Designing a minibinder against DNA damage-inducible protein DinB

The target is DNA damage-inducible protein DinB: MYRSINDFLADWKYESEGTAKVFSVVTSETSKEKIHENVRSLQRLAWHLTQTITEMGTRAGLLEQDTLEHEPAPESIDALIEVYNNYSTLLSRAVHLKWTDSSLSEKVPMYGEAWEKGKILRVLASHQSHHRGQMTVIMRMLGLPVPGIYGPSKEEWVEMGMPAMD

The starting binder is: GLAEIEAKLAELQALLVELREAAAAGDLDRQKALTDEMFNILVEVNELIENAPPGQEEKLAEYAEEAEEIRMAVIMTAPDNFAFYQN

Computed backbone of the complex, before any changes:
Amino acid sequence: MYRSINDFLADWKYESEGTAKVFSVVTSETSKEKIHENVRSLQRLAWHLTQTITEMGTRAGLLEQDTLEHEPAPESIDALIEVYNNYSTLLSRAVHLKWTDSSLSEKVPMYGEAWEKGKILRVLASHQSHHRGQMTVIMRMLGLPVPGIYGPSKEEWVEMGMPAMD
Amino acid sequence: GLAEIEAKLAELQALLVELREAAAAGDLDRQKALTDEMFNILVEVNELIENAPPGQEEKLAEYAEEAEEIRMAVIMTAPDNFAFYQN
């Protein structure tokens, strides 16, 4: 639960930059590959993360319109990353301009419940991290390098001259 | 009171029938309008339950369970409108 706009903005910058870094490793050869019939592809997960910014942002009153509602994923991962960075920046600007620390306890109807604005921001950030975690597992199964998010990755430990860890 | 909660739950059940018809028809605009209306009524129901006087806890728990079942049914009936719930 966020009680400070500045705490959210710092977290969102860190988290969204980490997410964009994960997206940047995805290749055209792997983006649509399904490792299992019940597991979404990297492209589907990246687009899902992007669409939830505009869905939750619009439902919270931060964005005027859900411009990505029902839109197909961009054909290229580079185009998808550009859309992601645009809306992650637009969300942070909307929070900075429209909300204050004192407004974070105000309730907004979200999915048939009443959520505090600070909860909306926490759920958005947590949901981003959840699906990014799914992507990093899929990336390893497809043989892609996984960048470090909350510390060095296995690949980065090896580059530092350390034994690879699980 | 309890009668107001029951009336709103009955209204939600009727709207859920309409939502299923809109979903079967592929009518995305009608699905959006119905889900928005039903979500607002669900918030009202939950507020009435929260503000109810003491002494009715078992009945209120039954209403809260029905409201939650309806909320999940809305989401599952119109899944194209709720990317957040697609895990």
């Amino acid at each position: 639960m966020y009680r400070s706009i500045n705490d959210f903005l710092a977290d969102w910058k860190y988290e969204s930059e980490g997410t964009a870094k994960v997206f940047s490793v995805v290749t055209s050869e792997t983006s649509k590959e399904k490792i299992h019939e019940n597991v979404r592809s990297l492209q589907r997960l990246a687009w899902h993360l992007t669409q939830t910014i505009t869905e939750m942002g619009t439902r919270a009153g931060l964005l005027e319109q859900d411009t990505l509602e029902h839109e197909p994923a961009p054909e290229s991962i580079d185009a998808l990353i550009e859309v992601y960075n645009n809306y992650s920046t637009l969300l942070s600007r909307a929070v900075h301009l429209k909300w204050t620390d004192s407004s974070l306890s105000e309730k907004v109807p979200m999915y048939g419940e009443a959520w505090e604005k600070g909860k909306i921001l926490r759920v958005l950030a947590s949901h981003q991290s959840h699906h990014r975690g799914q992507m990093t597992v899929i990336m390893r199964m497809l043989g892609l390098p996984v960048p470090g998010i909350y510390g060095p990755s296995k690949e980065e430990w090896v580059e530092m001259g350390m034994p690879a860890m699980d | 009171g309890l009668a107001e909660i029951e009336a709103k739950l009955a209204e939600l059940q009727a709207l859920l029938v309409e939502l299923r018809e809109a979903a079967a028809a592929g009518d995305l605009d009608r699905q959006k309008a119905l889900t928005d209306e039903m979500f607002n009524i669900l918030v009202e129901v939950n507020e009435l339950i929260e503000n109810a006087p003491p002494g009715q806890e078992e009945k209120l728990a039954e209403y809260a369970e029905e409201a939650e079942e309806i909320r999940m049914a809305v989401i599952m009936t119109a899944p194209d409108n709720f990317a957040f719930y697609q895990n």

Every structure and binding outcome here is a computational prediction, and none has been measured.

1. The binder's Phe39 rests against target Tyr111 and Gly112, and its Ala83 makes a backbone hydrogen bond to target Glu55. Would F39V/A83G give us a better binder? No, it is predicted to be far worse, so the starting sequence remains our working design. The mutant cannot be placed reliably on the target. Losing an aromatic ring or loosening the loop with glycine could each be responsible.

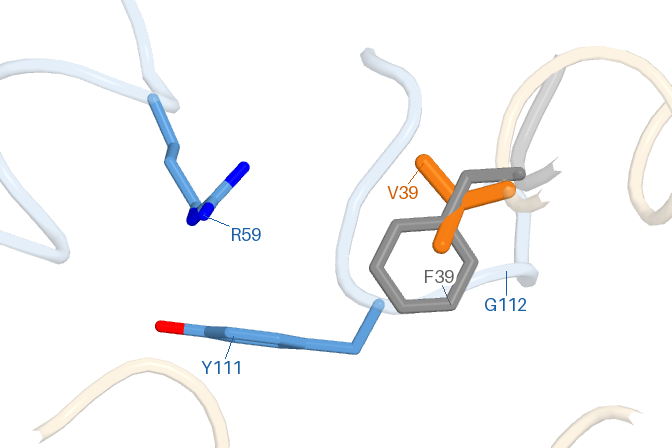
F39V near target Arg59, Tyr111 and Gly112, with the old side chain gray, the new one orange and target residues blue. Throughout, dashed lines are the polar contacts of just the one model drawn; only those that persist from model to model count as bonds in the text.

2. Binder Leu42 only grazes target Gly112, while binder Arg71 hydrogen-bonds to the target's Tyr111 backbone, lies against Gly112 and Glu113, and forms a salt bridge with that glutamate. Could L42Q/R71M weaken the interaction? Yes, it is expected to weaken it greatly. No dependable binding arrangement emerges. Methionine cannot supply arginine's polar bonds, though the glutamine may share the blame.

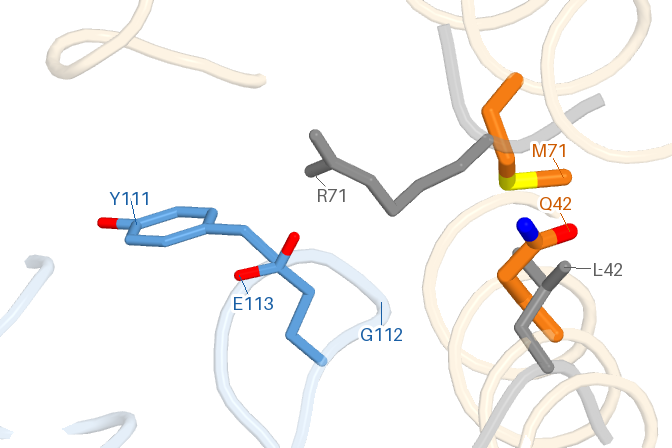
L42Q/R71M beside target Tyr111, Gly112 and Glu113.

3. Does R71L alone, replacing the binder arginine that engages target Tyr111, Gly112 and Glu113, strengthen or weaken the complex? It weakens the modelled complex severely, leaving the binder's position uncertain. Leucine is shorter and uncharged, which suggests that this site needs arginine's reach, charge or hydrogen bonding.

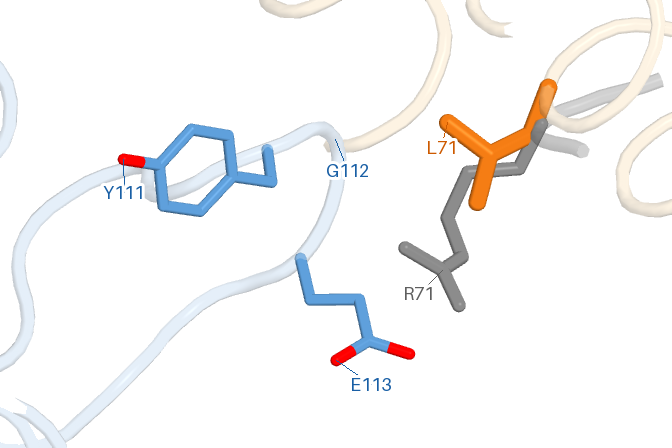
R71L with target Tyr111, Gly112 and Glu113.

4. Binder Phe39 sits against target Tyr111 and Gly112, and the binder's terminal Asn87 brushes target Arg40, His130 and His131. Would F39Y/N87Q improve on the working design? No, predicted binding is worse. Tyr39 keeps both partners, and Gln87 lightly meets target Arg40, His130 and Gln134, but binder Asn81 and Phe82 lose their hold on target Arg59. The added hydroxyl may disturb the nearby loop, although neither mutation is isolated.

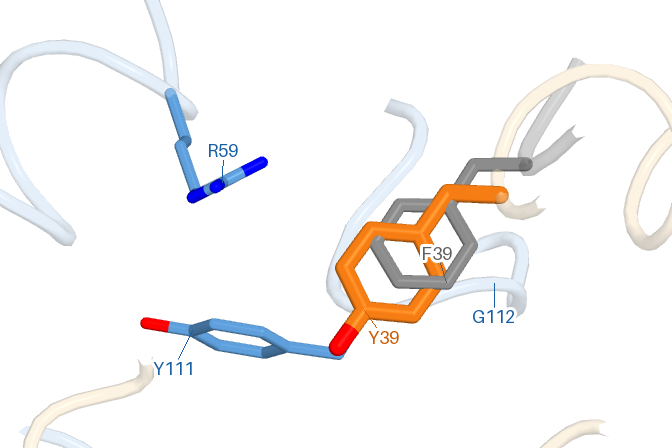
F39Y among target Arg59, Tyr111 and Gly112.

5. Two binder rings share target Tyr111: Phe39, which also meets target Gly112, and Phe82, which also meets target Arg59. Could F39V/F82E weaken the interaction? Yes, the computed loss is large, and the mutant has no trustworthy placement. Removing both rings probably strips away much of the nonpolar cover around Tyr111.

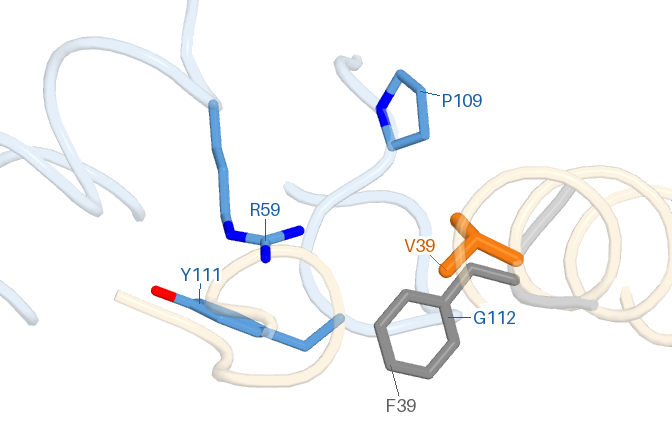
F39V, with the mutant laid onto the earlier design's pose, near target Arg59, Pro109, Tyr111 and Gly112.

6. Binder Phe84 nestles among target Met56, Tyr111, Trp115, Val123 and His127, its backbone hydrogen-bonded to Glu55. The backbone of binder Gln86 bonds to target Arg40 and His48. Does F84Y/Q86N strengthen or weaken the complex? Neither, by prediction, so the working design stands. Tyr84 keeps every partner except Met56, and Asn86 keeps only the Arg40 bond. The pocket appears to tolerate a hydroxyl on the ring.

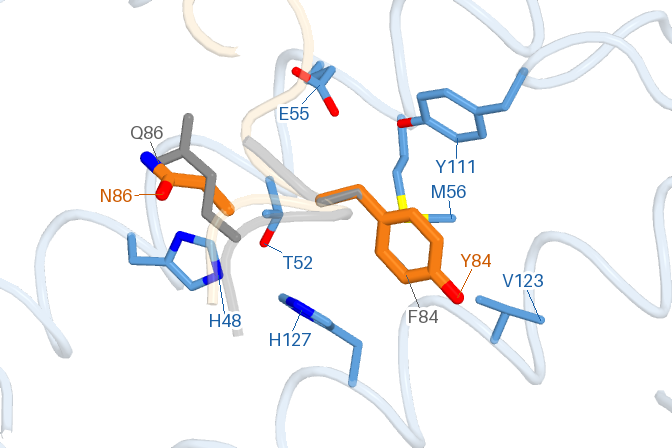
F84Y/Q86N with target His48, Glu55, Met56, Tyr111, Val123 and His127.

7. Asn81, in the binder's loop, makes a backbone hydrogen bond to target Arg59. Would N81F give us a better binder? Yes, it is predicted to bind better, and this mutant becomes the working design. Phe81 keeps the bond and now leans on target Glu69 and His70, while binder Lys32 no longer sits near the like-charged Arg59. The added contact surface probably helps, as may the reduced repulsion.

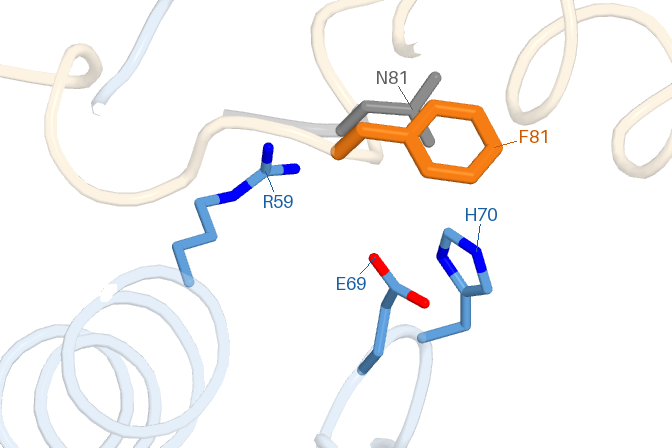
N81F beside target Arg59, Glu69 and His70.

8. In the new working design, binder Asp80 just reaches target His70, and the backbone of binder Ala83 hydrogen-bonds to target His48 and Glu55. Could D80E/A83P weaken the interaction? Unlikely; it is expected to strengthen it, and both mutations join N81F in the working design. The longer Glu80 settles against His70, while Pro83 gives up the backbone bonds and rests on Glu55. Better reach, a stiffer loop or both could explain the gain.

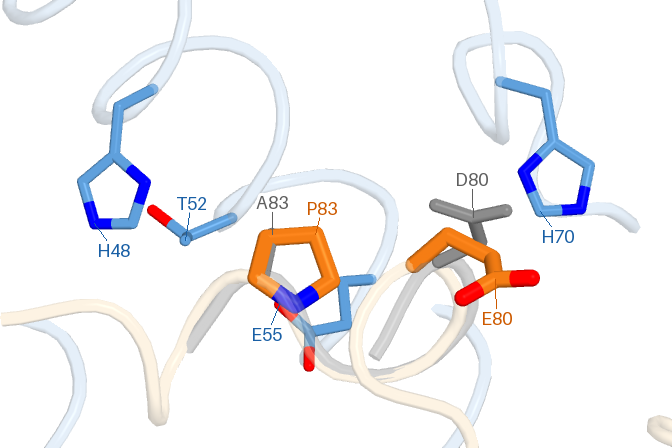
D80E/A83P with target His48, Thr52, Glu55 and His70.

9. Binder Val43 contacts target Gly112 and Glu113, and binder Pro83 contacts target Glu55. Does V43I/P83V strengthen or weaken the complex? The computed result is about level, so neither mutation is kept. Ile43 also reaches target Pro109, and Val83 meets target His48 and Gln51 while restoring a backbone bond to Glu55. However, binder Leu42 and Arg71 lose their packing against target Gly112 and Tyr111, respectively, so gains and losses may cancel.

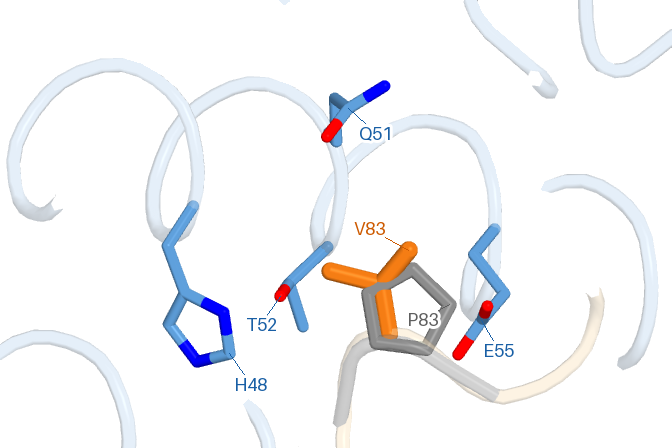
P83V near target His48, Gln51, Thr52 and Glu55.

10. Binder Gln86 holds target Arg40 through a backbone hydrogen bond. Would Q86D give us a better binder than we have now? No, the prediction is for an equivalent one, and glutamine stays. Asp86 retains the bond and adds a salt bridge to Arg40. Near a chain end, such a pairing may barely repay the cost of shedding water and restricting motion.

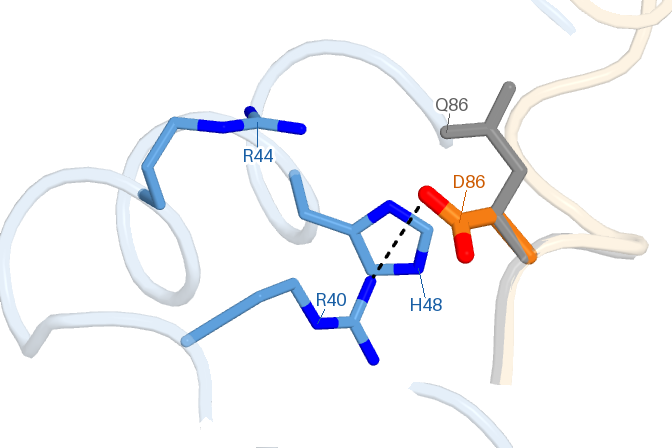
Q86D with target Arg40, Arg44 and His48.

11. Binder Leu42 now lies against target Gly112, while binder Phe84 bonds to target Glu55 and fills the pocket lined by Met56, Tyr111, Trp115, Val123 and His127. Could L42Y/F84W weaken the interaction? Yes, predicted binding falls sharply, with no convincing bound arrangement. Both side chains grow, so crowding is plausible at either site.

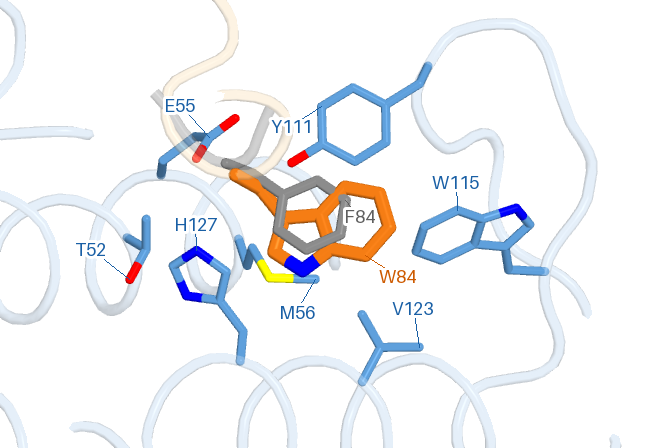
F84W among target Glu55, Met56, Tyr111, Trp115, Val123 and His127.

12. Return to binder Phe39, lying over target Tyr111 and Gly112. Does F39V by itself strengthen or weaken the complex? It weakens the modelled complex greatly. Val39 still touches both residues, but packing disappears between binder Arg71 and target Tyr111, binder Glu80 and target His70, and binder Phe81 and target Glu69. The ring seems to seat the binder so that these other contacts can form.

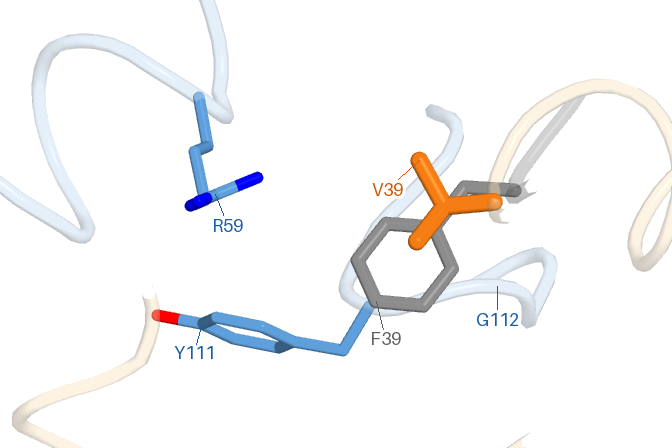
F39V beside target Arg59, Tyr111 and Gly112.

13. Binder Leu28 skims target His70, and binder Phe39 covers target Tyr111 and Gly112. Would L28T/F39I make a better binder? No, it is expected to be far worse. Thr28 has no lasting contact with the target. Ile39 keeps its neighbours, yet binder Arg71 and Phe81 again lose their packing on target Tyr111 and Glu69. The resemblance to valine suggests that a branched aliphatic side chain cannot replace the ring, though L28T may contribute.

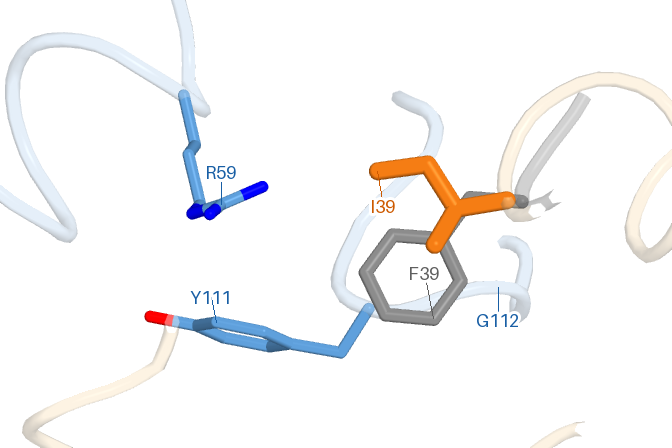
F39I near target Arg59, Tyr111 and Gly112.

14. Could L42F, at the binder leucine resting on target Gly112, weaken the interaction? Yes, and the predicted drop is large. Phe42 still meets Gly112, but binder Arg71 loses both its packing against target Tyr111 and its salt bridge to target Glu113. The bulkier ring probably nudges the arginine out of place.

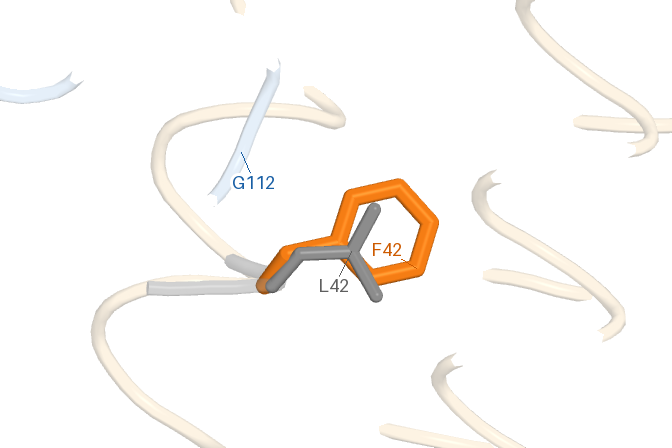
L42F next to target Gly112.

15. Binder Leu28 makes glancing contact with target His70, and binder Glu68 sits near another negative charge, target Glu113. Does L28E/E68K strengthen or weaken the complex? It is predicted to weaken it, so the working design is unchanged. Glu28 still only skims His70, and Lys68 finds no steady partner. Binder Arg71 loses its packing against target Tyr111 and Gly112, and binder Phe81 slips off target Glu69. Perhaps Glu68 helps position Arg71, one helical turn away, but the two mutations cannot be separated.

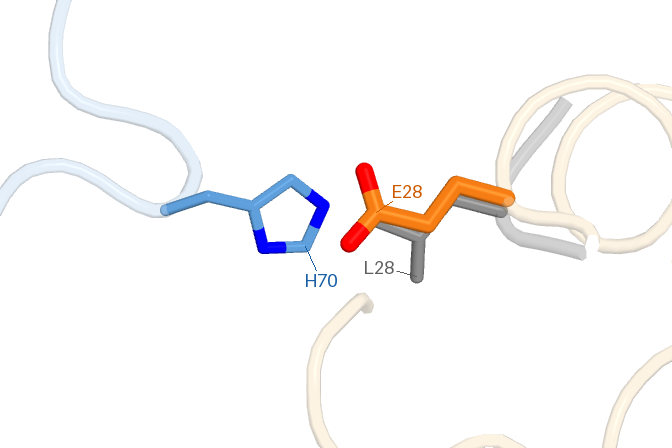
L28E next to target His70.

The best design overall carries D80E/N81F/A83P and is predicted to bind far better than the start, with a confidently modelled interface.

Its sequence is: GLAEIEAKLAELQALLVELREAAAAGDLDRQKALTDEMFNILVEVNELIENAPPGQEEKLAEYAEEAEEIRMAVIMTAPEFFPFYQN

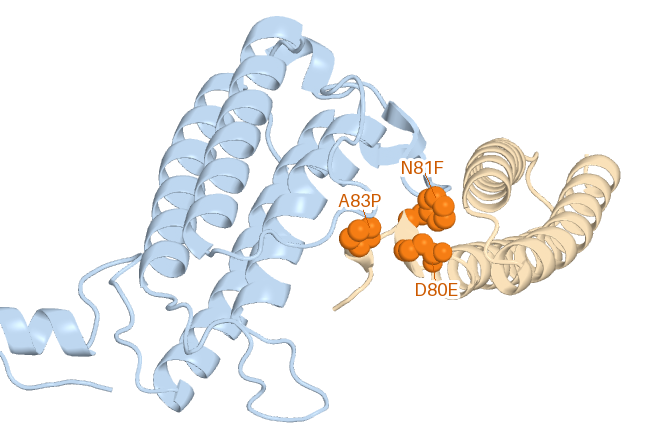
The whole final complex, with the target pale blue, the binder pale orange and the side chains that differ from the start as orange spheres.

What, then, does DinB want from a binder? At the target's Tyr111, Gly112 and Glu113, the predictions favor phenylalanine at binder position 39 and arginine at 71, flanked by modest aliphatic side chains at 42 and 43. They disfavor valine at 39, phenylalanine at 42 and leucine at 71, each costly on its own, and related substitutions there also fare poorly in pairs.

In the binder's loop, the favored design keeps Phe82 and Tyr85 against target Tyr111, and Phe84 in the pocket by target Trp115, Val123 and His127, where tyrosine seems tolerated and tryptophan is suspect. The predicted gains come from an aromatic ring at 81 against target Glu69 and His70, and from glutamate at 80 together with proline at 83. Simple charge matching earns no predicted advantage: a new salt bridge at binder position 86 changes little, and the mutant that reverses the charge at 68 does worse.